A lysine on one of the strands of Replication factor A protein 3 offers a binder several holds: a charged tip, a greasy stem and a backbone free to hydrogen bond. Around it lie another lysine, acidic side chains and a hydrophobic patch bordered by loops. This was the site for a 119-residue nanobody.

Target sequence: MSSSRYVTKQISEVAPTDSRVSIIGNVVKTDENSFVLDDGTGKIEVTSDIQVEMNKLIRIFCSVVDEKLKADIIQDVNELDLNLFKKVKELYNKAGV

Starting nanobody: QVQLVESGGGLVQAGGTLKLSCAASGSISSIYEMAWYRQAPGKQRELVASINSKGNTNYADSVKGRFTISKDNAENTLYLRMNSLKPEDTAVYYCKAEKMTGLLLRDYWGQGTQVTVSS

Predicted complex (target, then binder):
């Protein structure tokens, strides 16, 4: 039920006009109140009160507030999420984007 | 749009010192992080050092204690002081800026400057 309110997107597709999005990415940087995800299509900073582990692949559900992404829910990826992430990364070669 | 221009590369003997500069211009108000990368022939480009907008620095293990990254915010110039240079440091050194554009982080790269360390 709650996942139907979030639209799953590649990072490159996230826009300031979105309200709620779900993204899958690797944690490539962490800070006191934020982290950066990279899914091969882009990098995005996410505001979070919850700390995440560097280099971990996660799925997050975010609200867009004041042109910032705020993590509402952070989840471990499942097998389907992992397959999707690998496929997107293969299609978005850095040289081709 | 961010433009990055590196300078200060050259030929130096092992044990020597060089100071690289990277002048940033254009829309530089929202730069999130700046860094030096290097790429030796036949190798992947690797992070050398980074400095974020809070002044926190990070270094590759291979250069710790020998290299120092710094930034002059008034002149928008990134520096890399390289001491005790080794032949293994021979590479093209690239300046990178990460800038917040909308919700996304975008990377901007300089054209690179050659550093050659002779034995």
């Amino acid at each position: 039920m709650s996942s139907s309110r979030y639209v799953t997107k590649q990072i490159s597709e996230v826009a300031p006009t979105d309200s709620r999005v779900s993204i899958i990415g690797n944690v490539v940087k962490t800070d006191e109140n934020s982290f950066v995800l990279d899914d091969g299509t882009g990098k995005i900073e996410v505001t979070s009160d919850i700390q995440v582990e560097m280099n971990k692949l996660i799925r997050i559900f975010c609200s867009v507030v004041d042109e910032k992404l705020k993590a509402d829910i952070i989840q471990d990826v499942n097998e389907l999420d992992l397959n999707l992430f690998k496929k997107v990364k293969e299609l978005y070669n850095k040289a081709g984007v | 749009q961010v433009q990055l221009v590196e300078s200060g590369g050259g030929l130096v003997q092992a044990g020597g010192t060089l100071k690289l500069s990277c002048a940033a211009s254009g829309s530089i108000s929202s730069i999130y992080e700046m860094a030096w990368y290097r790429q030796a022939p036949g190798k992947q480009r690797e992070l050398v050092a980074s400095i974020n907008s809070k002044g926190n620095t990070n270094y590759a293990d291979s250069v710790k204690g020998r290299f120092t990254i710094s930034k002059d915010n008034a002149e928008n110039t990134l520096y890399l002081r390289m001491n005790s240079l080794k032949p293994e440091d021979t590479a093209v050194y690239y300046c990178k800026a990460e800038k917040m554009t909308g919700l996304l982080l975008r990377d901007y790269w300089g054209q690179g400057t050659q550093v050659t360390v002779s034995s």

Residues are numbered sequentially along each chain, with no antibody scheme. All structures and outcomes here were computed, and however plausible, none was checked by experiment.

At the start, the nanobody's CDR3 laid Leu103, Leu104 and Leu105 against the target, with Leu105 touching that lysine, Lys43. The binder's Glu33, Glu98 and Asp107 formed salt bridges with the target's lysines, and its Lys54 paired with target Asp31. Each round applied swaps to the parent sequence, the best nanobody up to that point.

Round 1, Leu103Tyr + Leu105Gln, was predicted to impair binding severely. Leu103 had filled the target's patch around Val14, Ala15, Pro16 and Leu69, while Leu105 lay against target Val36 and Lys43, hydrogen bonding to the latter backbone to backbone. The variant could not be placed reliably. Both swaps brought polar groups to greasy contacts, a possible cause.

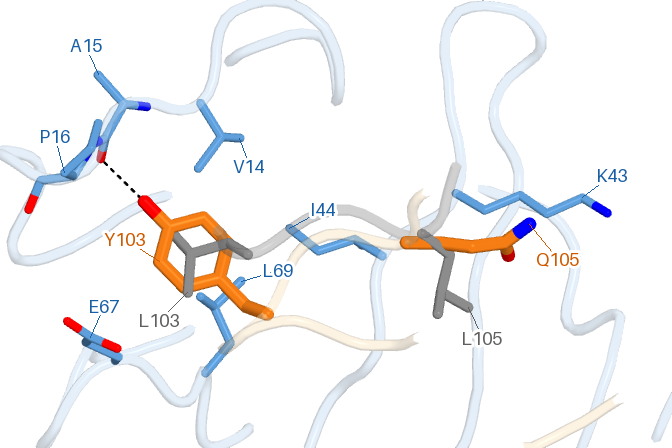
Leu103Tyr + Leu105Gln near target Val14, Pro16, Lys43 and Leu69, with old side chains gray, new ones orange and target residues blue. Each close-up shows one of several predicted models, with close polar atoms joined by dashes; a bond that most other predictions lack is treated as absent in the text.

With Lys96Pro + Glu98Ser + Leu103Val in round 2, the modelled interaction got weaker, and the pose became uncertain. Removing the binder's Lys96 took away a like charge near target Lys43, but serine could not replace Glu98's salt bridges to target Lys29 and Lys43, and valine has less reach than leucine. These costs presumably outweighed any relief.

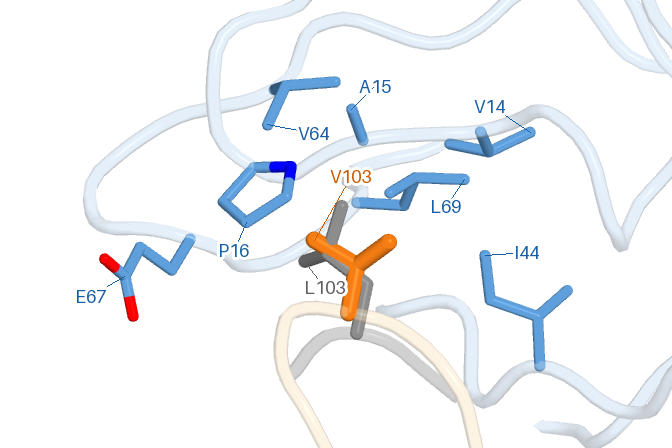
Leu103Val beside target Val14, Ala15, Pro16 and Leu69.

Round 3 tried Tyr32Asn + Leu105Glu, which was predicted to bind far worse. The binder's Tyr32 had rested on target Val36 and Glu45 and hydrogen bonded to the glutamate. No dependable complex emerged. Asparagine is probably too short for that role, and Glu105 would put a charge against the target's Val36.

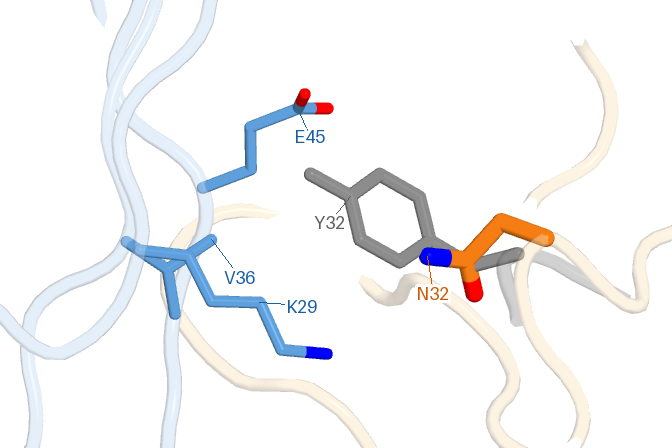
Tyr32Asn, overlaid on the parent's pose, with target Lys29, Val36 and Glu45.

Leu103Ile + Leu104Ile + Asp107Glu, in round 4, greatly weakened the modelled interaction. The binder's Leu104 had touched target Ile11 and Ile44, and Asp107 had paired with target Lys43. Hydrophobicity and charge were conserved, yet the variant found no convincing position, suggesting that branching or side-chain length mattered somewhere among these residues.

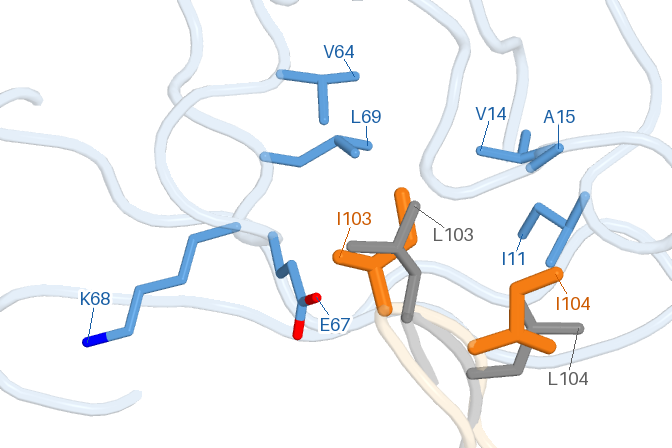
Leu103Ile + Leu104Ile among target Ile11, Val14, Ala15 and Leu69.

In round 5, Glu33Gln + Glu98Leu was predicted to be very harmful. Both binder glutamates had formed salt bridges to target Lys29, and Glu98 also reached Lys43. Neutral replacements cannot make those pairs, which may be why the docking became unreliable.

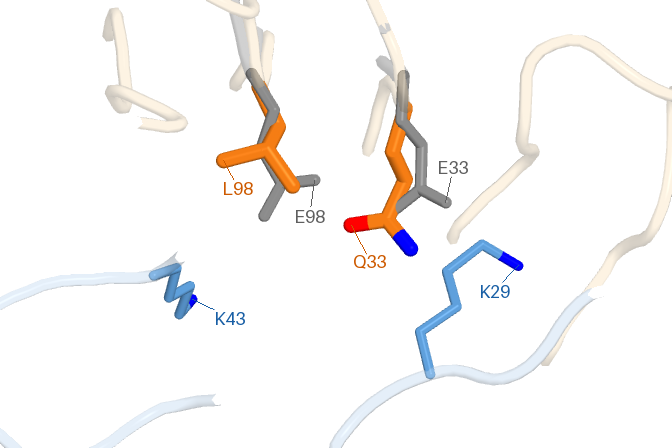
Glu33Gln + Glu98Leu facing target Lys29 and Lys43.

Round 6 combined Glu98Leu + Leu105Gly, and predicted binding fell sharply, with no trustworthy pose. Besides removing the acid between the target's lysines, it stripped away the side chain covering target Val36. Glycine can still make a backbone hydrogen bond, but may have left the loop too flexible.

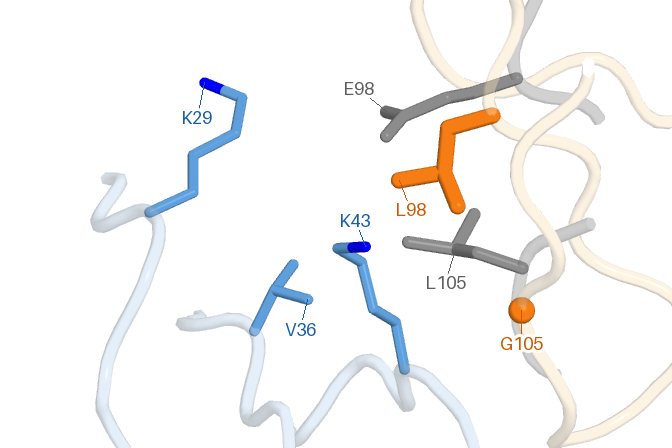
Glu98Leu + Leu105Gly near target Lys29, Val36 and Lys43.

The round 7 variant, Glu33Leu + Leu105Met + Asp107Gly, was expected to bind much worse. Its placement was unresolved. Methionine is a mild substitute for leucine, but the other swaps removed acidic partners of target Lys29 and Lys43, so its own effect could not be judged.

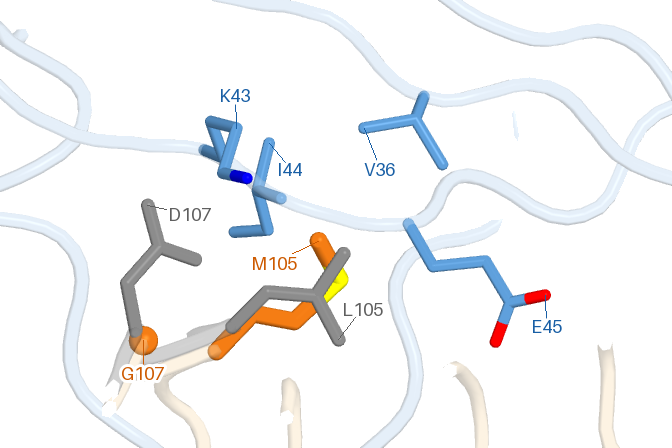
Leu105Met + Asp107Gly, overlaid on the parent's pose, near target Val36, Lys43 and Glu45.

Round 8, Ser53Arg + Thr101Ile, was predicted to improve binding. The binder's Ser53 had made no lasting contact, whereas the longer, positive arginine reached target Glu45 in a salt bridge. Position 101 made no steady contact before or after. Elsewhere, binder Glu33 settled against target Lys29, and Leu103 lost touch with target Leu69. The new charge pair is the likeliest explanation, though it was not tested alone. Both swaps entered the parent sequence.

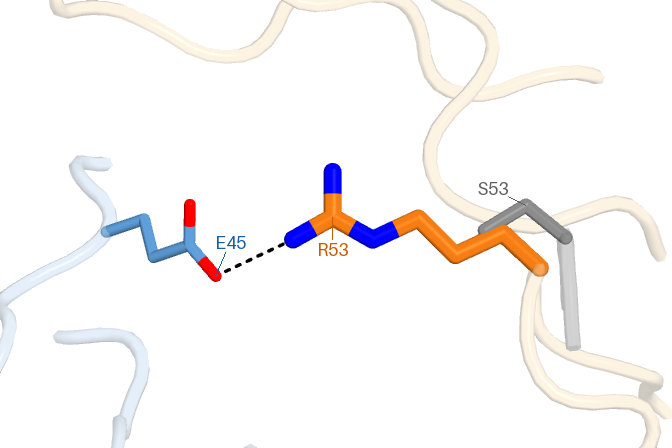
Ser53Arg with target Glu45.

Glu33Asp + Leu105Phe followed in round 9 and left the modelled interaction far weaker, without a credible pose. Aspartate kept the charge but may have been too short to lie along target Lys29 as Glu33 had. Phenylalanine may also have crowded the space over target Val36 and Lys43.

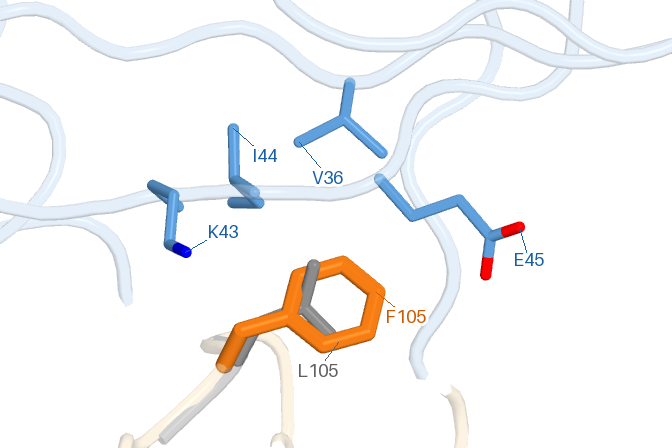
Leu105Phe beside target Val36, Lys43, Ile44 and Glu45.

For round 10, Tyr32Ile + Leu104Asn, the prediction was a large loss of binding. The binder gave up the ring lying on target Val36 and Glu45, and exchanged the leucine touching target Ile11 and Ile44 for an amide, a poor chemical match for isoleucines. The model could not settle on a complex.

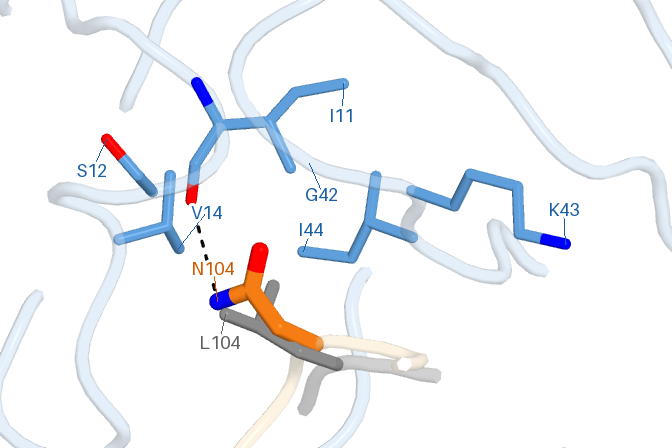
Leu104Asn near target Ile11, Val14 and Ile44.

Round 11 brought Tyr32Gln + Asn56Arg + Asp107Asn, predicted to be strongly harmful. The binder's Asn56 had only grazed target Asp31, so losing the tyrosine ring or the charge facing target Lys43 seems the likelier cause. With the pose in doubt, the swaps could not be told apart.

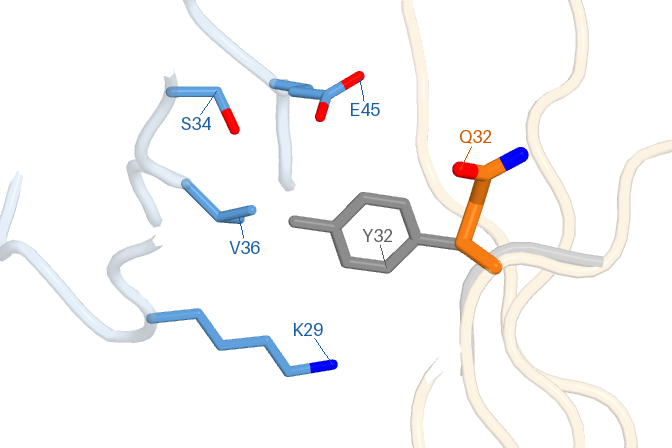
Tyr32Gln, overlaid on the parent's pose, with target Lys29, Val36 and Glu45.

With Ile31Phe + Gly102Ser in round 12, the modelled interaction got stronger. Neither old residue had held a steady contact; Phe31 still did not, and Ser102 just brushed target Pro16. The binder's Tyr32 now leaned on target Lys29, while Glu33 no longer lay closely against it. The contacts hardly explain the gain, though replacing glycine might have steadied CDR3. Both swaps were carried forward.

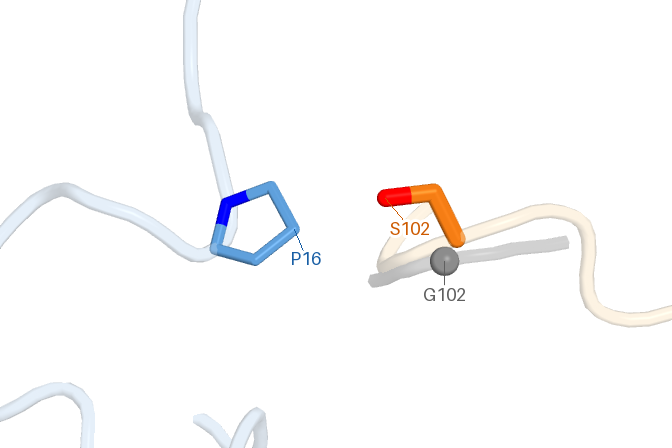
Gly102Ser next to target Pro16.

Round 13, Leu103Ile + Leu104Tyr + Leu105Val, was predicted to bind far worse. Ile103 stayed in the patch, trading target Lys68 for Leu69, and Val105 kept the leucine's contacts. Tyr104 still touched target Ile11 and gained hydrogen bonds to the backbone of target Ser12 and Val14, but left Ile44. The binder's Arg53 also lost its salt bridge to target Glu45. The new hydrogen bonds apparently did not repay these losses.

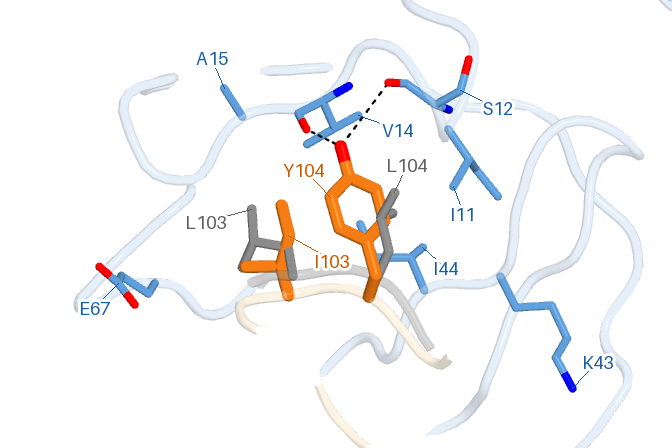
Leu103Ile + Leu104Tyr among target Ile11, Ser12, Val14 and Ile44.

In round 14, Tyr32Thr + Asp107Gly was predicted to impair binding heavily, and no clear pose remained. The binder's Tyr32 had by now spanned target Lys29, Val36 and Glu45, hydrogen bonding to the last. Threonine kept a hydroxyl but probably lacked the reach, while glycine deleted a salt bridge to target Lys43.

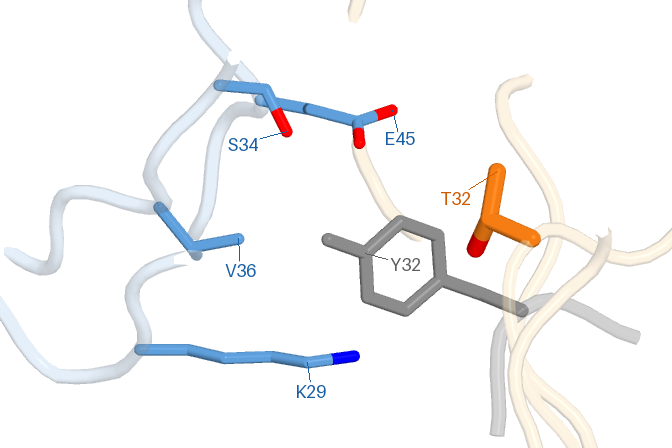
Tyr32Thr with target Lys29, Ser34, Val36 and Glu45.

Leu103Phe + Asp107Gly, in round 15, made the modelled interaction much weaker. Phe103 kept the leucine's contacts, added target Leu69 and formed a backbone hydrogen bond with target Glu45. However, Gly107 offered target Lys43 nothing, and the binder's Tyr32 and Arg53 both let go of Glu45. The ring seemed to be accommodated, so the lost polar contacts are the more likely culprits.

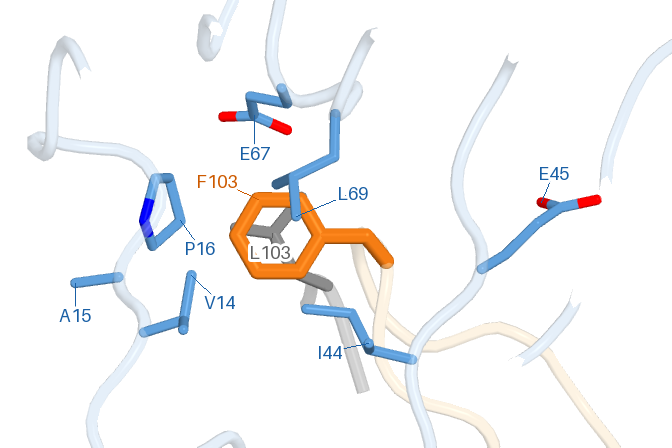
Leu103Phe against target Val14, Pro16, Ile44, Glu45 and Leu69.

Round 16, Asn56Arg + Leu103Trp + Arg106Ile, was predicted to be helpful. Trp103 retained the leucine's contacts, extended to target Val64 and Leu69, and hydrogen bonded backbone to backbone with target Glu45. Binder Leu105 gained contact with target Lys29, while Tyr32 left target Val36 and Glu45. Positions 56 and 106 made no steady contact before or after. Fuller coverage of the patch, this time with Asp107 intact, is a reasonable explanation, but tryptophan was not tested alone. All three swaps joined the parent sequence.

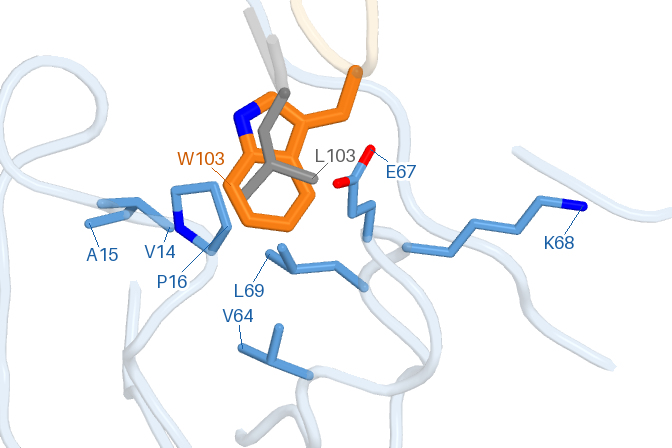
Leu103Trp among target Val14, Pro16, Val64, Lys68 and Leu69.

Round 17 introduced Arg53Ser + Leu104Pro, and predicted binding dropped steeply. In the updated parent, Arg53 paired with target Asp31 and Leu104 rested on target Ile44. Serine gave up that salt bridge, and proline may have distorted the backbone between Trp103 and Leu105. The variant had no reliable placement.

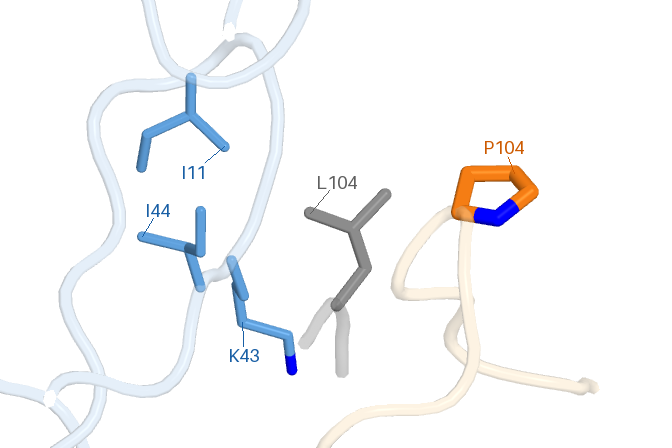
Leu104Pro, overlaid on the parent's pose, near target Ile11, Lys43 and Ile44.

In round 18, Arg53Gln + Glu98Phe was predicted to bind much worse. The swaps removed the binder charges that had paired with target Asp31 on one side and target Lys29 and Lys43 on the other, probably explaining why no firm pose was found.

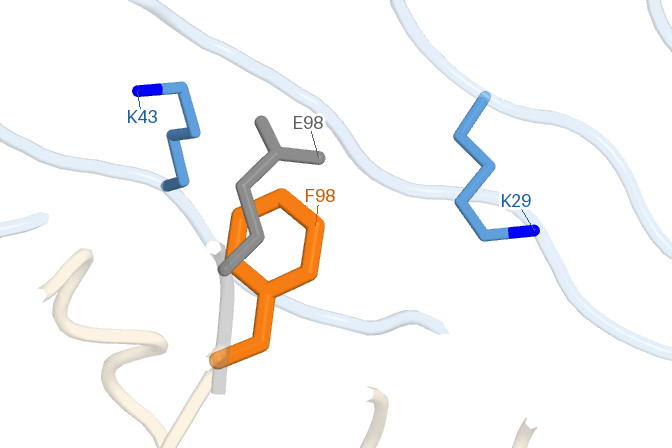
Glu98Phe facing target Lys29 and Lys43.

The best design was therefore that of round 16, carrying Ile31Phe + Ser53Arg + Asn56Arg + Thr101Ile + Gly102Ser + Leu103Trp + Arg106Ile. It was predicted to bind far better than the starting nanobody, with a confidently modelled interface.

Final nanobody: QVQLVESGGGLVQAGGTLKLSCAASGSISSFYEMAWYRQAPGKQRELVASINRKGRTNYADSVKGRFTISKDNAENTLYLRMNSLKPEDTAVYYCKAEKMISWLLIDYWGQGTQVTVSS

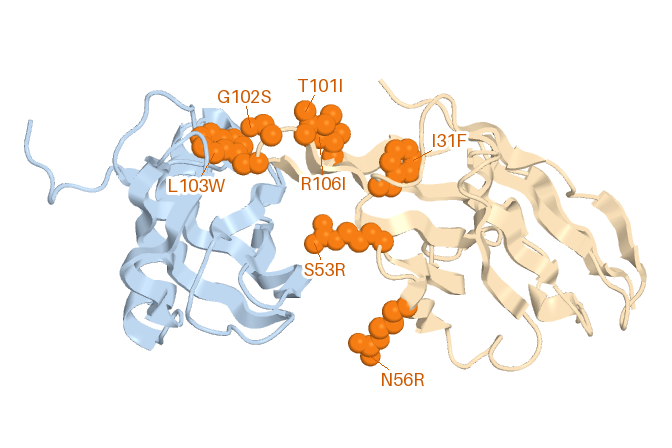
The final complex, with the target pale blue, the binder pale orange and side chains that differ from the start as orange spheres.

For this target, the predictions favor a hydrophobic CDR3 core flanked by complementary charges. Binder position 103 did best as tryptophan, covering the target's patch from Val14 and Pro16 to Val64 and Leu69, although aromatic residues there did not guarantee a gain. Leucines were favored at 104, against target Ile44, and at 105, over target Lys29, Val36 and Lys43. Backbone hydrogen bonds from 103 and 105 to target Glu45 and Lys43 tied this segment to the strand, and binder Met100 also rested on Glu45.

Around that core, the predictions favor Glu33, Glu98 and Asp107 on the binder to meet the target's lysines, Tyr32 to lie against target Lys29, and the positive Arg53 and Lys54 facing target Asp31. They argue against neutralizing those charges, shrinking Tyr32 or replacing Leu104 and Leu105, even conservatively. Since swaps always came in groups, these preferences are inferences, but every predicted gain kept the binder's three acids, its Tyr32 and that pair of leucines.